# A nanobody on the helix, loops and strand of an ester cyclase

The surface covered by this nanobody ran from a helix, across an acidic loop, to a second loop leading into a β-strand. It belonged to an ester cyclase from Hyphomicrobiales. All structures and effects on binding described here came from computer prediction, not from experiments.

Target sequence: MGASPIFPRLATTCSAPRPAPAHREEDTMTPNDARKRLLAFRSRLYVDHDLGAVDDYLHPEFESDSPLIASPGREAYRQFVRMLHEGLPDLCPVEQTILVEHDRMMAMTHWRATHTGPFLGVAGTGKTLTFKTADRYELRDRQLYRHWDVVDRLDASMAIGLLRPV

Starting nanobody: QVQLQESGGGLVQAGGSLRLSCAASGTINSIGPMGWYRQAPGKERELVASITRRGVTYYADSVKGRFTISRDNAKNTVYLQMNSLKPEDTAVYYCAVLVWLGDGELSWVEYWGQGTQVTVSS

The predicted pose of the binder on its target:
Amino acid sequence: MGASPIFPRLATTCSAPRPAPAHREEDTMTPNDARKRLLAFRSRLYVDHDLGAVDDYLHPEFESDSPLIASPGREAYRQFVRMLHEGLPDLCPVEQTILVEHDRMMAMTHWRATHTGPFLGVAGTGKTLTFKTADRYELRDRQLYRHWDVVDRLDASMAIGLLRPV
Amino acid sequence: QVQLQESGGGLVQAGGSLRLSCAASGTINSIGPMGWYRQAPGKERELVASITRRGVTYYADSVKGRFTISRDNAKNTVYLQMNSLKPEDTAVYYCAVLVWLGDGELSWVEYWGQGTQVTVSS
Repeated sequence: MGASPIFPRLATTCSAPRPAPAHREEDTMTPNDARKRLLAFRSRLYVDHDLGAVDDYLHPEFESDSPLIASPGREAYRQFVRMLHEGLPDLCPVEQTILVEHDRMMAMTHWRATHTGPFLGVAGTGKTLTFKTADRYELRDRQLYRHWDVVDRLDASMAIGLLRPV
Repeated sequence: QVQLQESGGGLVQAGGSLRLSCAASGTINSIGPMGWYRQAPGKERELVASITRRGVTYYADSVKGRFTISRDNAKNTVYLQMNSLKPEDTAVYYCAVLVWLGDGELSWVEYWGQGTQVTVSS
């Protein structure tokens, strides 16, 4: 029943785990509240084109580890979304699933848009794009604190003629 | 269930104007972005203009300066003022809206109108 003696040594091959955050009564957020907050953020930002959502929902020390975003902070995130609105002005989430476990959340989204401006480094083609994303978030102090994503670009690339099946 | 009623299409001479309307009704929590698309025979549907709840607009290059999109949030209605119409503007025009369902639903649902014909004669 003892702990594995290899935990400390095996952990050194990867980043050390962060300690669990301390919980306070005023900082406790139910899974349903967290889900509603994430949905509000994503809706205001991506659907309503409200870049102020960055200020309202992202922690001042927010960092994103996304290959699509130039640097990890809030301002780079805002600029990425601004460019997204310019390239895909009718972007909409045709399906979305949000899963919540404590302070961690996943949003899996099917998107549709018209490709009118730069997206994935490709100038607007006028084509309809569909693509999938998976976004992971971590909360701190009721705000979005950490993020990373996976963007399925294969379907979009084939739709705009960048790739063809062989 | 949301229903969209489009109106204002028809036949017009080149250089003329039309104003399209699209009113959303039914069980609606709130409406987000609204937009107009068009499809000419043998062509793919294209985005003409869109407007967010906060009034941020987009226009296709082919209509910039001639078309104006606007919305009345109290009436859940979007308008497209089409001026200086050209024969190339001939198409079926569709409105589309993103509706927030709220309770129990975690995303916006997209609704489309049935389409209204705009024909511009030379």

Residues are numbered sequentially along each chain, with no antibody scheme. Mutations always refer to the binder, and the starting nanobody served as the first lead.

## CDR2 and the target's P89 loop

The first design was Y58D/S107R. Y58 in CDR2 had rested against target P89 and T116, while S107 in CDR3 had only grazed target L39. The predicted hold on the target was far looser. No reliable pose emerged, and either mutation could have been responsible.

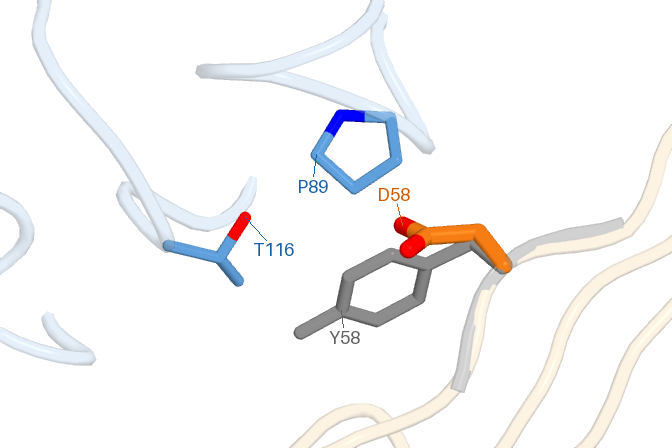
Y58D, overlaid on the earlier pose near P89 and T116, with the old side chain gray, the new one orange and target residues blue. Dashes in these pictures mark polar contacts in a single prediction; some don't hold up in repeat predictions, and the text doesn't count them.

Y58I changed only the tyrosine lying on target P89 and T116. It was expected to weaken the complex greatly, and the binder could not be placed with confidence. Isoleucine is hydrophobic too, so the site probably needed something more particular, such as a flat ring against the proline.

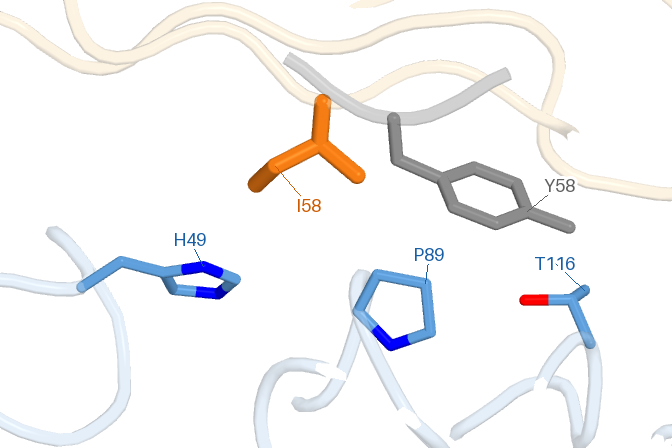
Y58I with target H49, P89 and T116.

Y58T/E110R replaced the same ring along with CDR3's E110, which had formed a salt bridge with target R112. Computationally, this design bound much less favorably than the current lead, and its pose was uncertain. Placing arginine opposite arginine may have added repulsion to the loss of the ring.

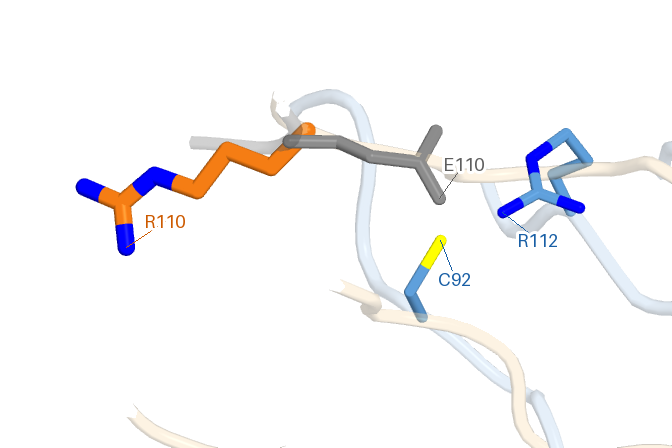
E110R, overlaid on the earlier pose near target C92 and R112.

## CDR1 at the center of the site

P33W replaced a CDR1 proline that had touched target V47. Predicted binding improved greatly, and this design became the current lead. The tryptophan lay against target D90 and hydrogen-bonded to the backbone of L91, suggesting that it filled space proline could not reach.

Elsewhere, binder R53 gained contact with target D48, binder L98 with target V47, and binder S107 with the backbone of target Q96. Framework L47 lost its contact with target T114.

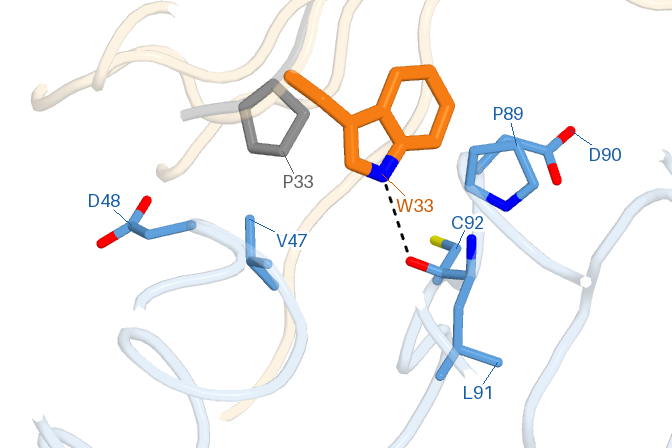
P33W with target V47, D48 and P89 through C92.

## The acidic loop and the strand edge

In R53L/L106K, the old CDR2 arginine had made a salt bridge with target D48, and the backbone of CDR3's L106 had hydrogen-bonded to target Q96. The design was predicted to perform worse than the current lead. The backbones of L53 and its neighbor R54 bonded to target D48, but K106 only brushed target E95. Those bonds apparently could not make up for the lost charge pair and strand contact.

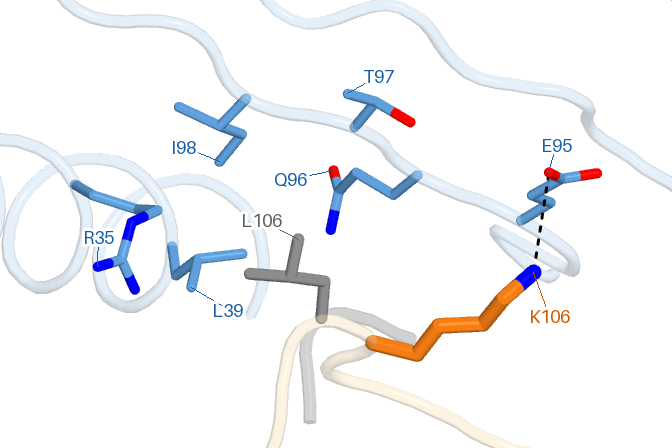
L106K with target R35, L39 and E95 through I98.

Y58P/S107A came next. In the current lead, Y58 had touched target H49, H85 and P89, hydrogen-bonding to both histidine residues, while S107 had touched target E95 and bonded to the backbone of Q96. The computed result was a large loss. P58 kept only P89 and A107 only E95, so missing hydrogen bonds at either site could have contributed.

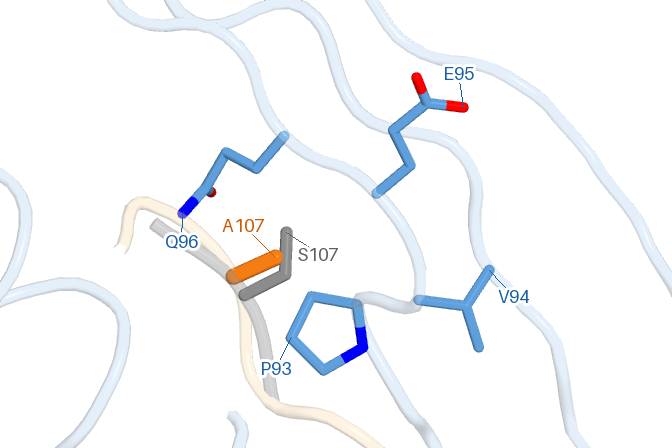
S107A with target P93 through Q96.

T52K/L106F altered CDR2's T52, which had sat against target D48 and H49 and bonded to the D48 backbone, together with L106 and its link to target Q96. The modelled grip was much looser. K52 stayed near both loop residues but bonded to the backbone of target P89 instead. Binder R54 lost contact with target D48, and F106 found no stable partner. Larger side chains may have fitted poorly at either position.

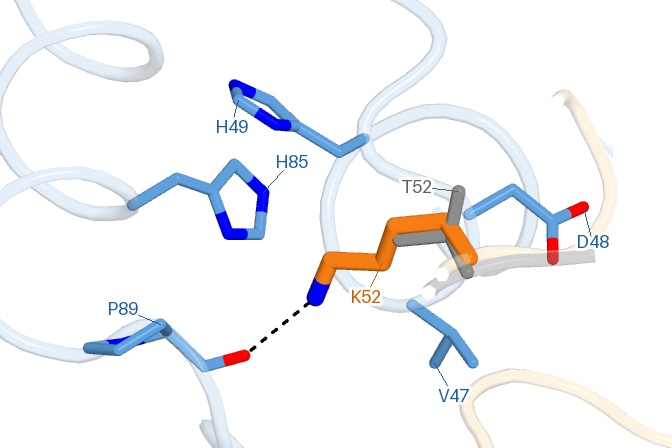
T52K with target V47, D48, H49, H85 and P89.

R53T/S107A replaced the arginine paired with target D48 and the serine bonded to target Q96. This was expected to leave a far weaker complex. T53 hardly reached D48, and A107 retained only its contact with target E95. The lost polar interactions were a plausible cause, though their shares could not be separated.

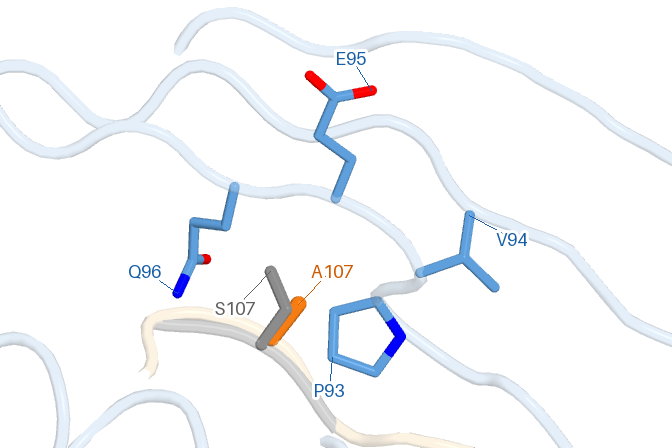
S107A beside target P93, V94, E95 and Q96.

## CDR3 over target V47 and P93

L98I/W108D changed two CDR3 residues. L98 had touched target V47 and C92, while W108 had covered target S43, V47 and P93 and hydrogen-bonded to S43. In the calculation, this design compared very unfavorably with the current lead and gave no trustworthy pose. Burying aspartate on a largely nonpolar patch would be costly, although L98I may also have mattered.

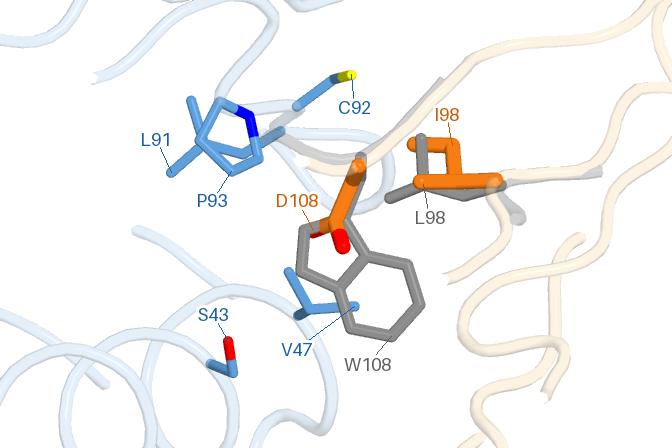
W108D and L98I, overlaid on the earlier pose near target S43, V47 and L91 through P93.

L98Q/E110H replaced that same leucine on target V47 and C92, plus the glutamate paired with target R112. Predicted binding improved, making this the current lead. Q98 stayed against C92 and hydrogen-bonded to the backbone of target D90, while H110 made no lasting contact.

Binder W33 moved its hydrogen bond from the backbone of target L91 to that of P89. Binder L47 left target D90, and binder W108 lost its bond to target S43. The glutamine amide may have suited the exposed loop backbone, but neither mutation was tested alone.

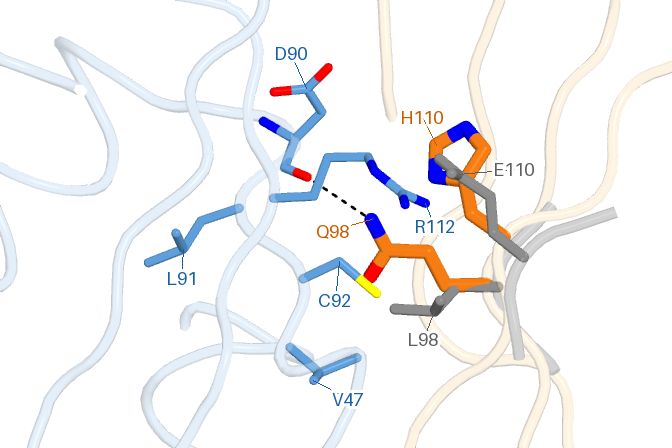
L98Q and E110H with target V47, D90, L91, C92 and R112.

W33F/W108F shrank two aromatic residues. W33 had touched target D90 and bonded to the P89 backbone. W108 had covered target V47 and P93, pairing backbone to backbone with P93. The design was predicted to outperform the current lead and took its place.

F33 kept the D90 contact without the hydrogen bond, and F108 preserved the tryptophan's contacts. Binder E105 gained a salt bridge with target R35 and contacts with Q96 and T97, while binder L106 left target L39. The smaller rings perhaps let CDR3 settle further along the strand.

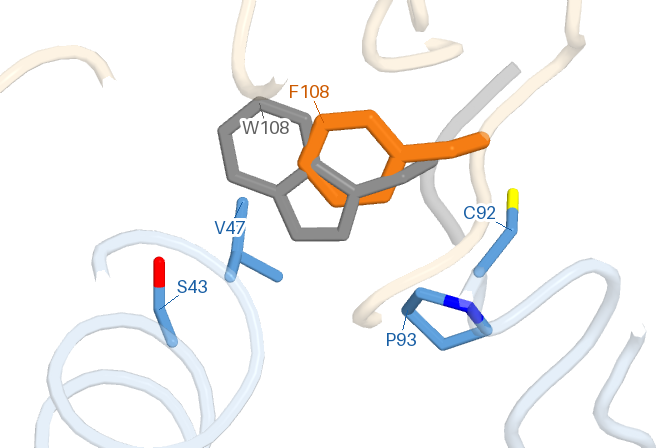
W108F with target S43, V47, C92 and P93.

## Between helix and strand, and beside target H49

In V56I/S107T, CDR2's V56 had leaned on target H49, and S107 had bonded to the backbone of target Q96. The prediction was a loss relative to the current lead. Both interactions survived, and T107 also touched target E95, so the contacts did not explain the result.

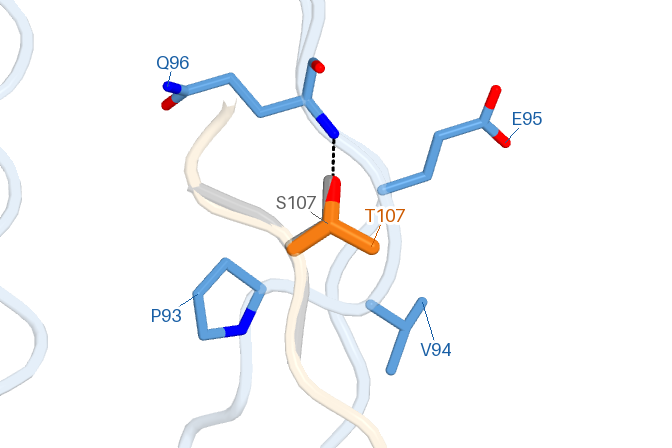
S107T with target P93 through Q96.

L106I altered a leucine that by now nestled among target R42, S43, V47, P93 and Q96. The computed hold became far looser. I106 merely skimmed target V94, E95 and Q96, and binder E105 and S107 lost their interactions with Q96. Isoleucine branches closer to the backbone than leucine, which probably spoiled the fit and displaced its neighbors.

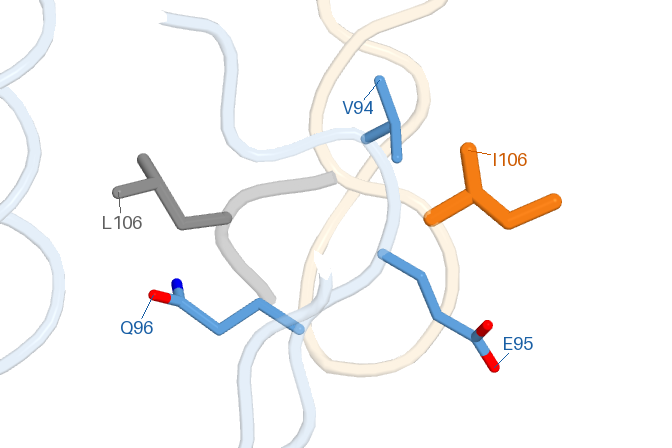
L106I with target V94, E95 and Q96, the old binder overlaid on the new pose.

L106I/S107T changed both that nestled leucine and the serine bonded to target Q96. It was expected to weaken the complex sharply. I106 touched target L39 and Q96, T107 had no persistent partner, and binder E105 lost its salt bridge with target R35. Threonine evidently did not compensate for the isoleucine.

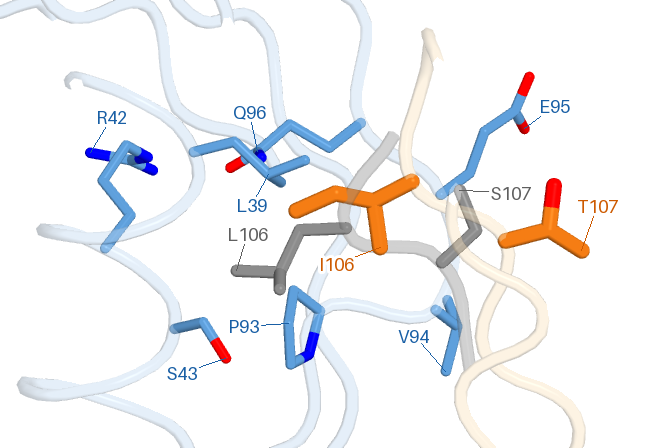
L106I and S107T with target L39, R42, S43 and P93 through Q96.

R53S/V56I replaced the arginine that had paired with target D48 and hydrogen-bonded to S43, and the valine beside target H49. Computationally, it bound far less favorably than the current lead, with no dependable pose. Serine lacks arginine's reach and charge, a likely problem, though V56I was not cleared of blame.

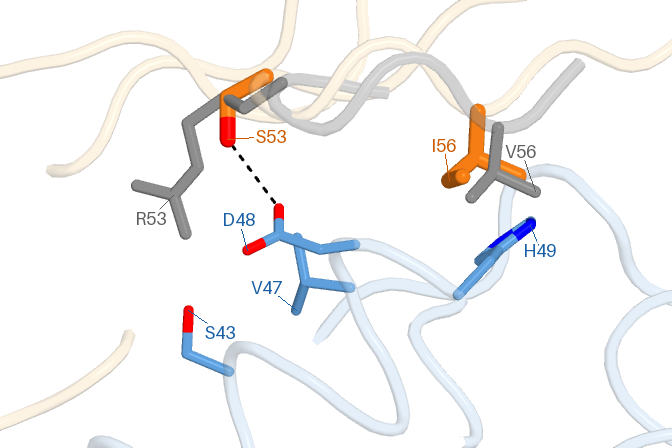
R53S and V56I with target S43, V47, D48 and H49.

V56I/L106I changed the valine on target H49 and the leucine between helix and strand. Predicted binding was severely impaired. I56 kept H49, and binder L47 gained contacts with target D90 and T116. However, I106 scarcely met target V94 and Q96, and binder E105 and S107 again let go of Q96, much as with L106I alone.

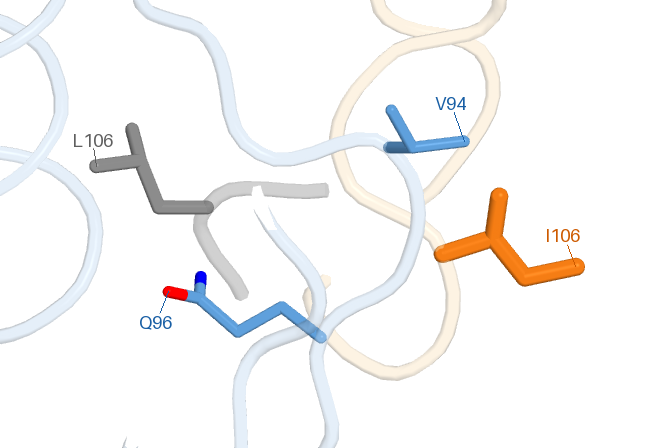
L106I with target V94 and Q96, the old binder overlaid on the new pose.

## The whole interface

The best design overall carried P33F/L98Q/W108F/E110H. It was predicted to bind far better than the starting nanobody, with a confidently modelled interface.

Final nanobody: QVQLQESGGGLVQAGGSLRLSCAASGTINSIGFMGWYRQAPGKERELVASITRRGVTYYADSVKGRFTISRDNAKNTVYLQMNSLKPEDTAVYYCAVQVWLGDGELSFVHYWGQGTQVTVSS

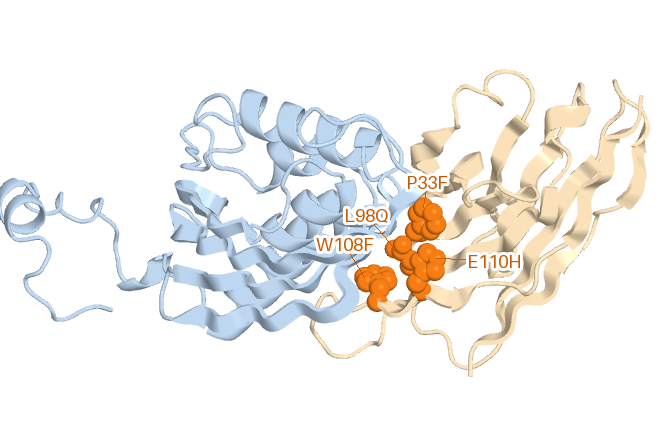
The final complex, with the target pale blue, the binder pale orange and side chains that differ from the start as orange spheres.

The predictions favored aromatic rings at binder position 33 against target D90, at 58 against target P89 and T116, and at 108 over target V47 and P93. At the target's acidic loop, they favored keeping binder T52 and the arginines at 53 and 54, which paired with target D48 and D50. Binder Y37 and Q98 supplied hydrogen bonds to target D90, and the salt bridge to target R112 appeared dispensable.

Along the strand, the favored arrangement had binder E105 facing target R35, leucine at 106 between helix and strand, and serine at 107 bonded to target Q96. The clearest things to avoid were isoleucine at 58 or 106, each predicted to be very damaging alone. Designs that removed R53, replaced S107, enlarged T52 or V56, or put aspartate at 108 also fared worse in the predictions, though always alongside another mutation.